# Reading a minibinder's interface with a Cytophagales hydrolase

The target, a hydrolase from Cytophagales or possibly one domain of it: MQIKKNDSLLLFIDVQEKLFPHIDKHFELEKKLNQLVEGMQVLGVPIIVSEQYTKGLGKTIESVSEKLDDTTPTFEKMTFSCMQNLELAAAIQQTGRRTIILAGIEAHICVLQTALDLCAEGFDVALVLDAVGSRSEENKSISVLRLQNKVAFTSVESVLFELCEVSGTEEFKTISKIIK

The starting minibinder, 69 residues long: HSREVNRLAPRLMRVVLRKESEEEAIRLLREVLERVGGDEETFRELVKIIGKDPNKFVKEFLKVMKKLQ

Structure prediction before any mutation:
Amino acid sequence: MQIKKNDSLLLFIDVQEKLFPHIDKHFELEKKLNQLVEGMQVLGVPIIVSEQYTKGLGKTIESVSEKLDDTTPTFEKMTFSCMQNLELAAAIQQTGRRTIILAGIEAHICVLQTALDLCAEGFDVALVLDAVGSRSEENKSISVLRLQNKVAFTSVESVLFELCEVSGTEEFKTISKIIK
Amino acid sequence: HSREVNRLAPRLMRVVLRKESEEEAIRLLREVLERVGGDEETFRELVKIIGKDPNKFVKEFLKVMKKLQ
Repeated sequence: MQIKKNDSLLLFIDVQEKLFPHIDKHFELEKKLNQLVEGMQVLGVPIIVSEQYTKGLGKTIESVSEKLDDTTPTFEKMTFSCMQNLELAAAIQQTGRRTIILAGIEAHICVLQTALDLCAEGFDVALVLDAVGSRSEENKSISVLRLQNKVAFTSVESVLFELCEVSGTEEFKTISKIIK
Repeated sequence: HSREVNRLAPRLMRVVLRKESEEEAIRLLREVLERVGGDEETFRELVKIIGKDPNKFVKEFLKVMKKLQ
């Protein structure tokens, strides 16, 4: 499976104010999440955002929300899997995109359950390992084991250059600056 | 909605949006509506749009699911 920008969607899961500070290595994770969002915008890959129970967990963290276009679809859910919320599932399917790139928190709960549901529905799933996190490294490692042979594992740098495809363009130069 | 409905409804929407099989879409639609208590009139109205306007189907289907929740 090759990840192509004209057939891909970034699903950005539950990176919220009150949960994020408790995530293992959240300082580095925040950097990776922002690089990913910026890169997707440069590449023209659509972004859909999920938020869990915003009354309790708050909104998407400010550094990310400041980068998002005001028209970026954002859905509140009470389910762990994004696909169990019918409006969010419809939004994902209405993009017509067959490859779903996953980032966010928690790797072993909402991200895991969403990945499993997407696979069951026939999507190609790419999980951006340095752009997912859990409150413990053990739980993140368990989610990776659960997803072996079901999803493509990638990194922010790897997926952005895979989507970019060619060097020497203005697009490439911009992606290179984002990654540093 | 139940776990089974939450599994079948996304599948129904995918089958309709990708125009994979009108027969399968109708079968899935009936199964979903039976589980959520949809009536025969609702089924017939949604069937009319399955093969003709997938995005309208999704919009109307979601309204029905929200009403019956």

The site is mostly helical, with a nonpolar patch of target Leu86, Ala89 and Ala90 bordered by Gln84, Glu87, Gln93, Gln94 and Glu121. The binder meets it with helices 1 and 4. None of these binders has been made or assayed, so every structure and binding effect is a prediction.

Each variant is compared with the baseline, the best design so far, and a swap is carried forward only if it ranks higher.

## Around target Gln84, Leu86 and Gln94

What does Asn6→Val do in binder helix 1?

Prediction: The swap is neutral, and the starting design remains the baseline. Both side chains rest against target Gln84, so the amide seems to offer nothing here that a small nonpolar group cannot.

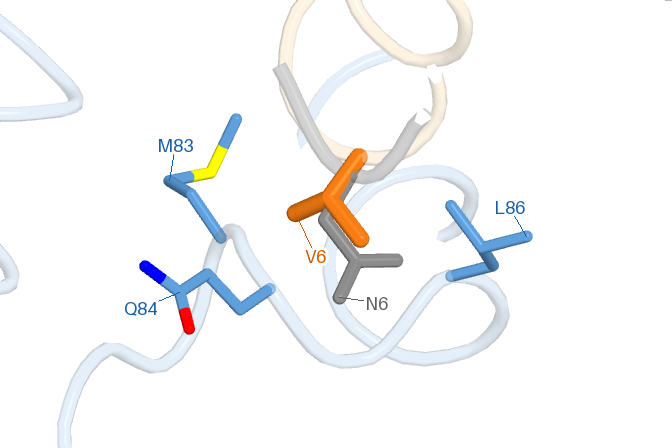
Asn6→Val beside target Met83, Gln84 and Leu86, with the old side chain gray, the new one orange and target residues blue. Dashes in these pictures mark polar contacts in a single prediction; the text goes by what most predictions agree on, which may be fewer bonds.

How does Val58→Ile fare in binder helix 4?

Prediction: It ranks about level with the baseline. Valine only grazes target Ala90 and Gln94, while isoleucine, one carbon larger, settles against Gln94. That added contact with a polar neighbor apparently counts for little.

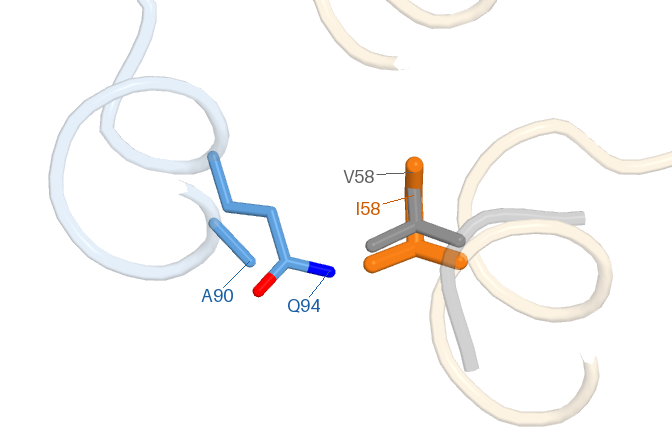
Val58→Ile with target Ala90 and Gln94.

What about His1→Phe, at the binder's N-terminus?

Prediction: This too is neutral. Phenylalanine lies against target Leu86, which histidine hardly reaches. The chemistry matches, but a contact from the end of the chain may be too mobile to matter.

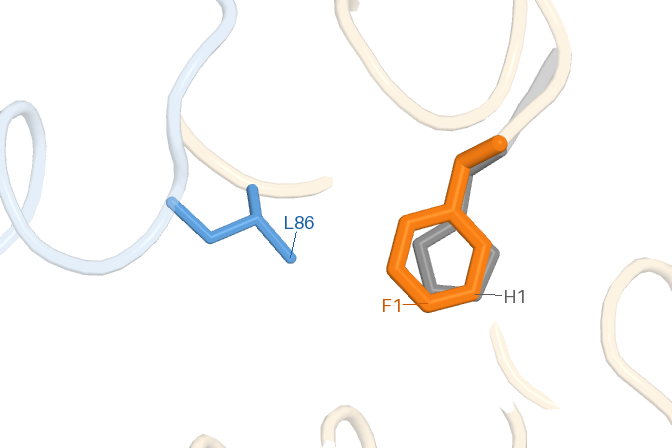
His1→Phe near target Leu86.

What follows from Ala9→Val in helix 1?

Prediction: The variant ranks lower. Binder Ala9 sits against target Leu86, and with valine the binder can no longer be placed reliably. The space may fit only a methyl group, and valine also favors helices less, but both reasons are inferences.

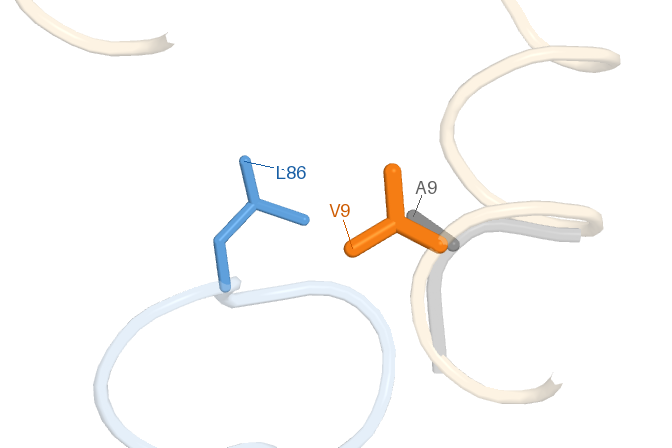
Ala9→Val next to target Leu86.

Back on helix 4, how does Val58→His compare?

Prediction: It is deleterious. Valine's light touch on target Ala90 and Gln94 gives way to a complex too uncertain to interpret. Since isoleucine is tolerated, the difficulty may be histidine's polarity or the shape of its ring.

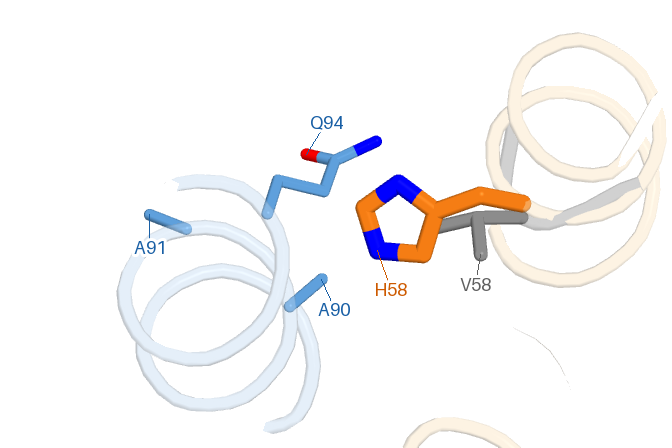
Val58→His, laid onto the earlier design's pose, with target Ala90, Ala91 and Gln94.

## Helix 1 opposite target Gln93 and Glu121

What is the effect of Arg11→Ala?

Prediction: The design ranks below the baseline. Binder Arg11 forms a salt bridge with target Glu121, which alanine cannot do, and the variant has no dependable binding arrangement. The charge pair plausibly helps position helix 1 in the starting design.

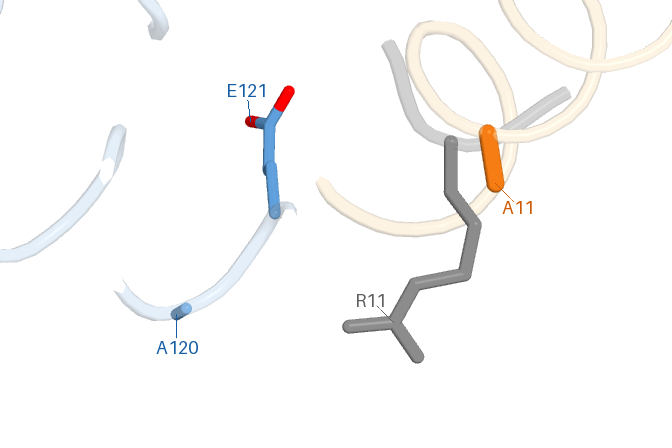
Arg11→Ala with target Ala120 and Glu121.

One helical turn along, what does Arg14→Asn do?

Prediction: It is beneficial and becomes the baseline. Arginine leans on target Gln93, pairs with the charge of Glu121 and hydrogen-bonds to the Glu121 backbone. Asparagine keeps only that hydrogen bond. The contacts alone do not explain the gain, though a shorter side chain may give up less freedom in making the bond.

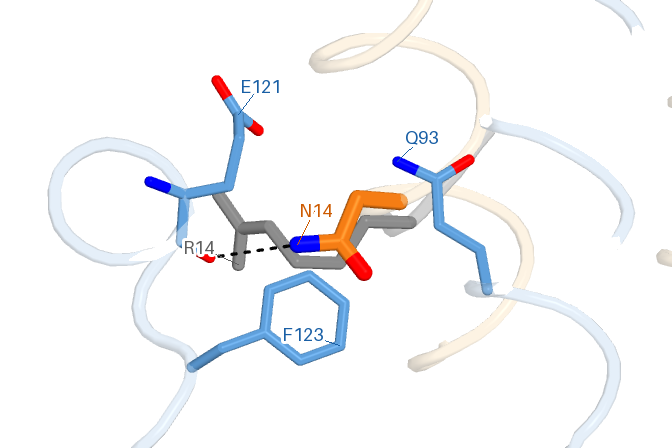
Arg14→Asn among target Gln93, Glu121 and Phe123.

With binder Asn14 in place, where does Pro10→Leu land?

Prediction: It ranks far higher, making the baseline Arg14→Asn + Pro10→Leu. Proline contacts target Leu86 and Ala89, whereas leucine contacts Leu86 and Glu121, and the backbone hydrogen bond to Gln93 persists.

The effects spread along the helix. Binder Arg3 now lies against target Gln84 and forms a salt bridge with Asp117. Binder Asn6 trades packing against Gln84 for a hydrogen bond to it, and binder Asn14 loses its bond to Glu121. Proline lacks the backbone NH that a regular helix needs, so replacing it may let helix 1 seat differently, while leucine supplies more nonpolar surface.

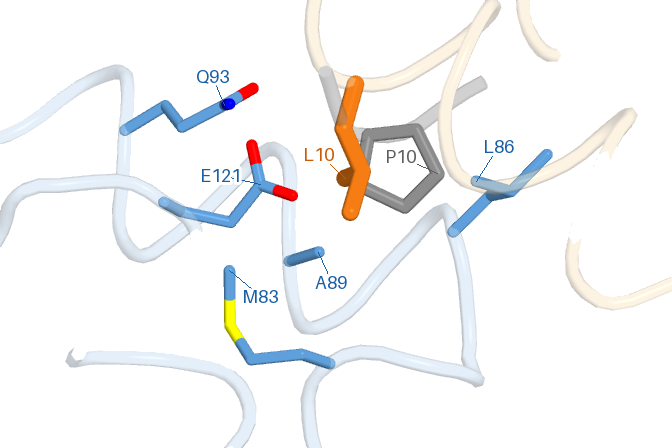
Pro10→Leu with target Met83, Leu86, Ala89, Gln93 and Glu121.

## The flanking glutamines, target Gln84 and Gln94

What does Asn6→Val do on this baseline?

Prediction: Here it is beneficial, and the baseline becomes Arg14→Asn + Pro10→Leu + Asn6→Val. Asparagine hydrogen-bonds to target Gln84 and touches Leu86, while valine simply nestles against Gln84. In this setting, the hydrogen bond may not repay the cost of stripping water from the amide. The same swap is neutral in the starting design, so its value depends on the surrounding sequence.

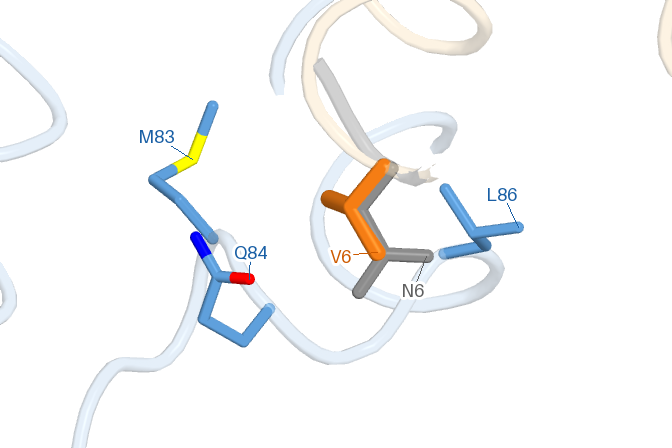
Asn6→Val with target Met83, Gln84 and Leu86.

And Val58→Ile, in this new setting?

Prediction: It is again neutral, so valine stays. Isoleucine once more turns a glancing approach to target Ala90 and Gln94 into firm contact with Gln94, with no evident reward.

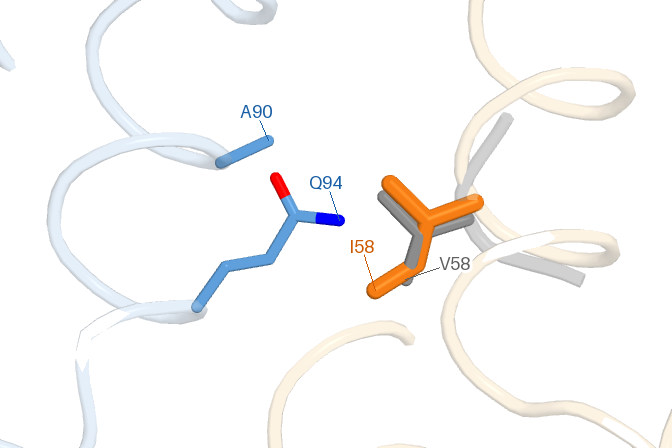
Val58→Ile beside target Ala90 and Gln94.

How does the design respond to Arg7→Asn in helix 1?

Prediction: Its rank is essentially unchanged, and the swap is not kept. Arginine only brushes target Glu121, whereas asparagine hydrogen-bonds to Gln84. Such a bond may merely replace those that both amides would make with water.

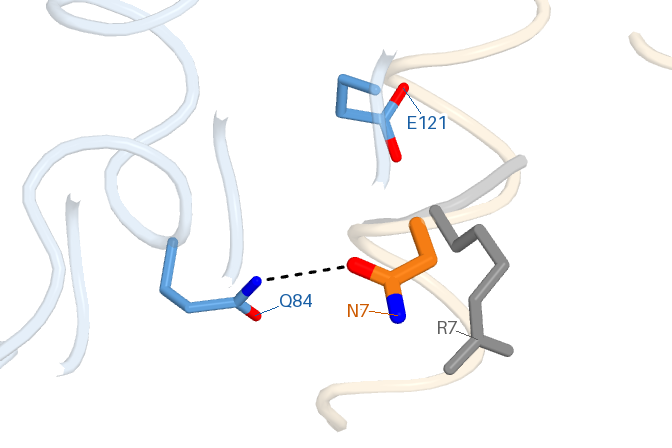
Arg7→Asn with target Gln84 and Glu121.

## The nonpolar patch at target Leu86 and Ala90

What comes of Met13→Tyr in helix 1?

Prediction: The swap is strongly deleterious. Methionine rests on target Ala90. Tyrosine spreads across Ala89, Ala90 and Gln93 and hydrogen-bonds to the Leu86 backbone, but binder Ala9 loses its contact with Leu86. The rigid ring may win its contacts at the expense of the neighboring fit.

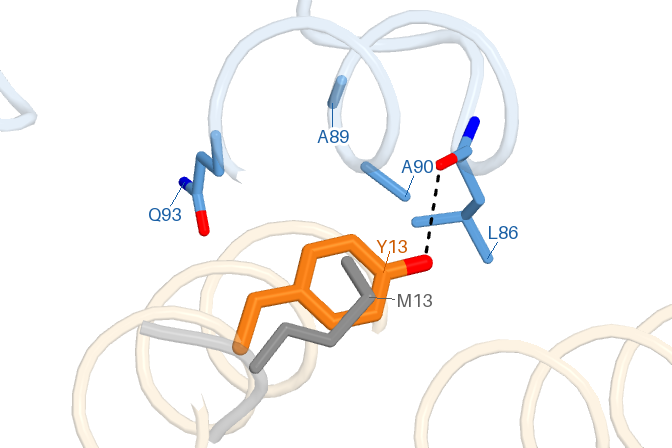
Met13→Tyr with target Leu86, Ala89, Ala90 and Gln93.

At the same position, how does Met13→Leu fare?

Prediction: It also ranks far lower. Leucine still meets target Ala90, and binder Leu10 even gains contact with target Ala89, so the contacts do not account for the drop. Taken with tyrosine, the result suggests that this spot suits methionine's slender, flexible chain better than a branch or a ring.

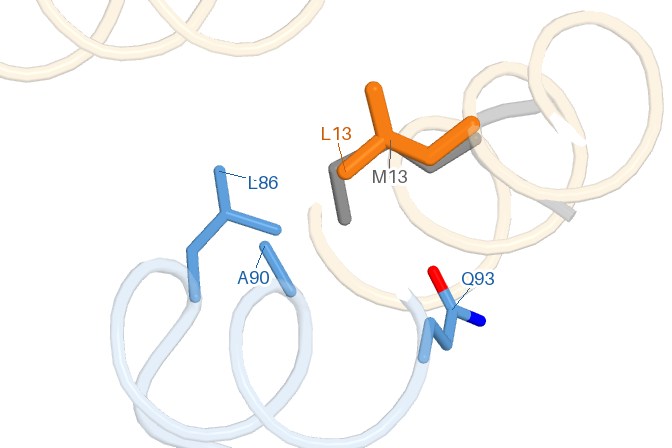
Met13→Leu near target Leu86, Ala90 and Gln93.

What does Val6→Leu do, earlier in the helix?

Prediction: It is deleterious. Leucine keeps valine's contact with target Gln84 and extends to Leu86. In this background both asparagine and leucine reach Leu86, and both rank below valine, hinting that a compact side chain confined to Gln84 fits best.

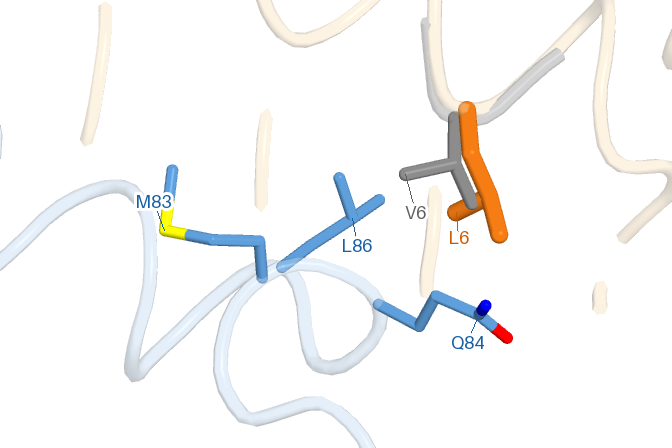
Val6→Leu with target Met83, Gln84 and Leu86.

## Helix 3 and the polar rim

Where does Ile49→Val, in binder helix 3, rank?

Prediction: It comes out about even, and isoleucine stays. Neither residue makes lasting contact with the target, and the binder appears to tolerate one carbon fewer here.

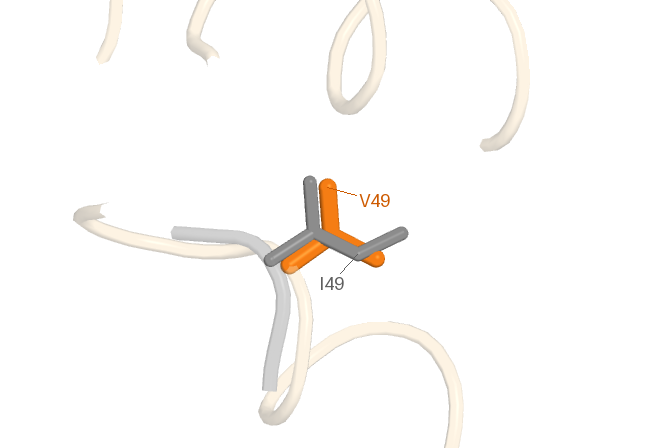
Ile49→Val, with no target residue near enough to draw.

What happens with Arg3→Asn near the start of helix 1?

Prediction: The variant ranks lower. Arginine lies along target Gln84 and forms a salt bridge with Asp117, while asparagine scarcely reaches Gln84. Both length and positive charge probably matter at this edge.

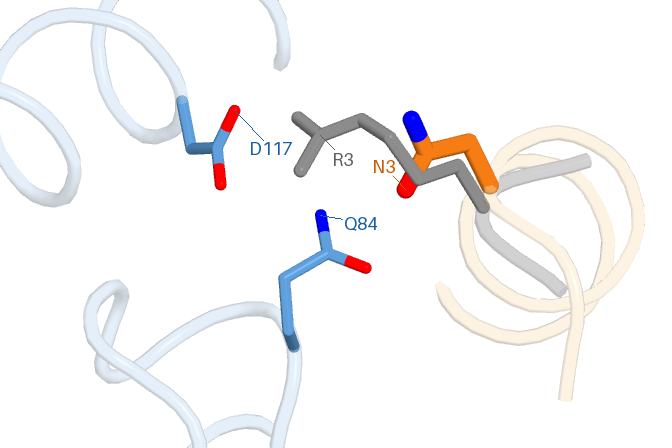
Arg3→Asn with target Gln84 and Asp117.

How does helix 4 take Asn55→Pro?

Prediction: The swap is deleterious. Asparagine hydrogen-bonds to target Gln94, whereas proline has no polar side-chain group and only skims it. Losing that bond is a likely cause, though proline's constrained backbone could contribute.

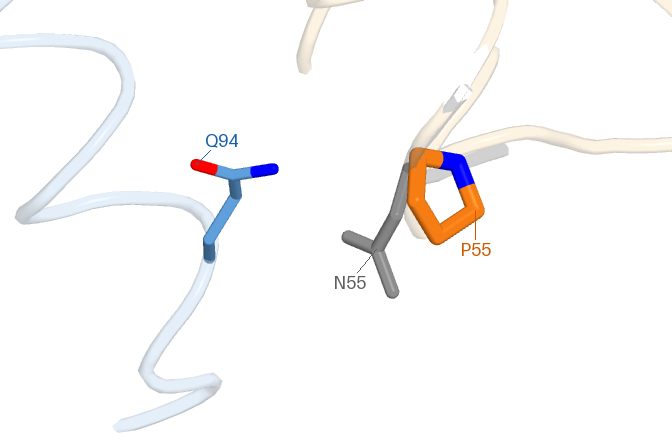
Asn55→Pro beside target Gln94.

## The whole interface

The best design carries Asn6→Val + Pro10→Leu + Arg14→Asn. It ranks far higher than the start, and its interface is predicted with confidence.

Its sequence: HSREVVRLALRLMNVVLRKESEEEAIRLLREVLERVGGDEETFRELVKIIGKDPNKFVKEFLKVMKKLQ

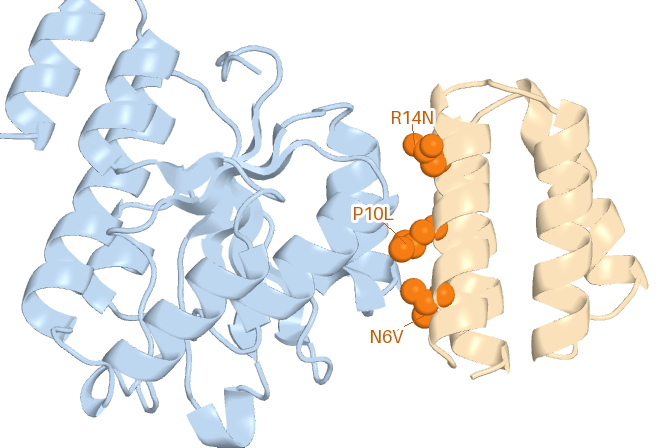
The final complex, with the target pale blue, the binder pale orange and the side chains that differ from the start as orange spheres.

The predictions favor a closely fitted nonpolar face on binder helix 1. Compact Val6 meets target Gln84, small Ala9 meets Leu86, flexible Met13 covers Ala90, and Leu10 lies against Glu121 while its backbone bonds to Gln93. Binder Leu17, against target Gln93 and Gln94, and binder Leu62 and Met65, against target Leu86, complete the packing, though no variant probes them.

At the rim, they favor a long, positive side chain at binder position 3 for target Asp117, and a hydrogen-bonding one at 55 for target Gln94. Asparagine is preferred to arginine at 14, and arginine to alanine at 11, although those comparisons precede Pro10→Leu and neither position holds a steady contact in the final model.

They disfavor proline at binder positions 10 and 55, bulk beyond valine at 6 or alanine at 9, tyrosine or leucine at 13, and histidine at 58. On this target, a side chain's predicted fit matters more than how many neighbors it touches.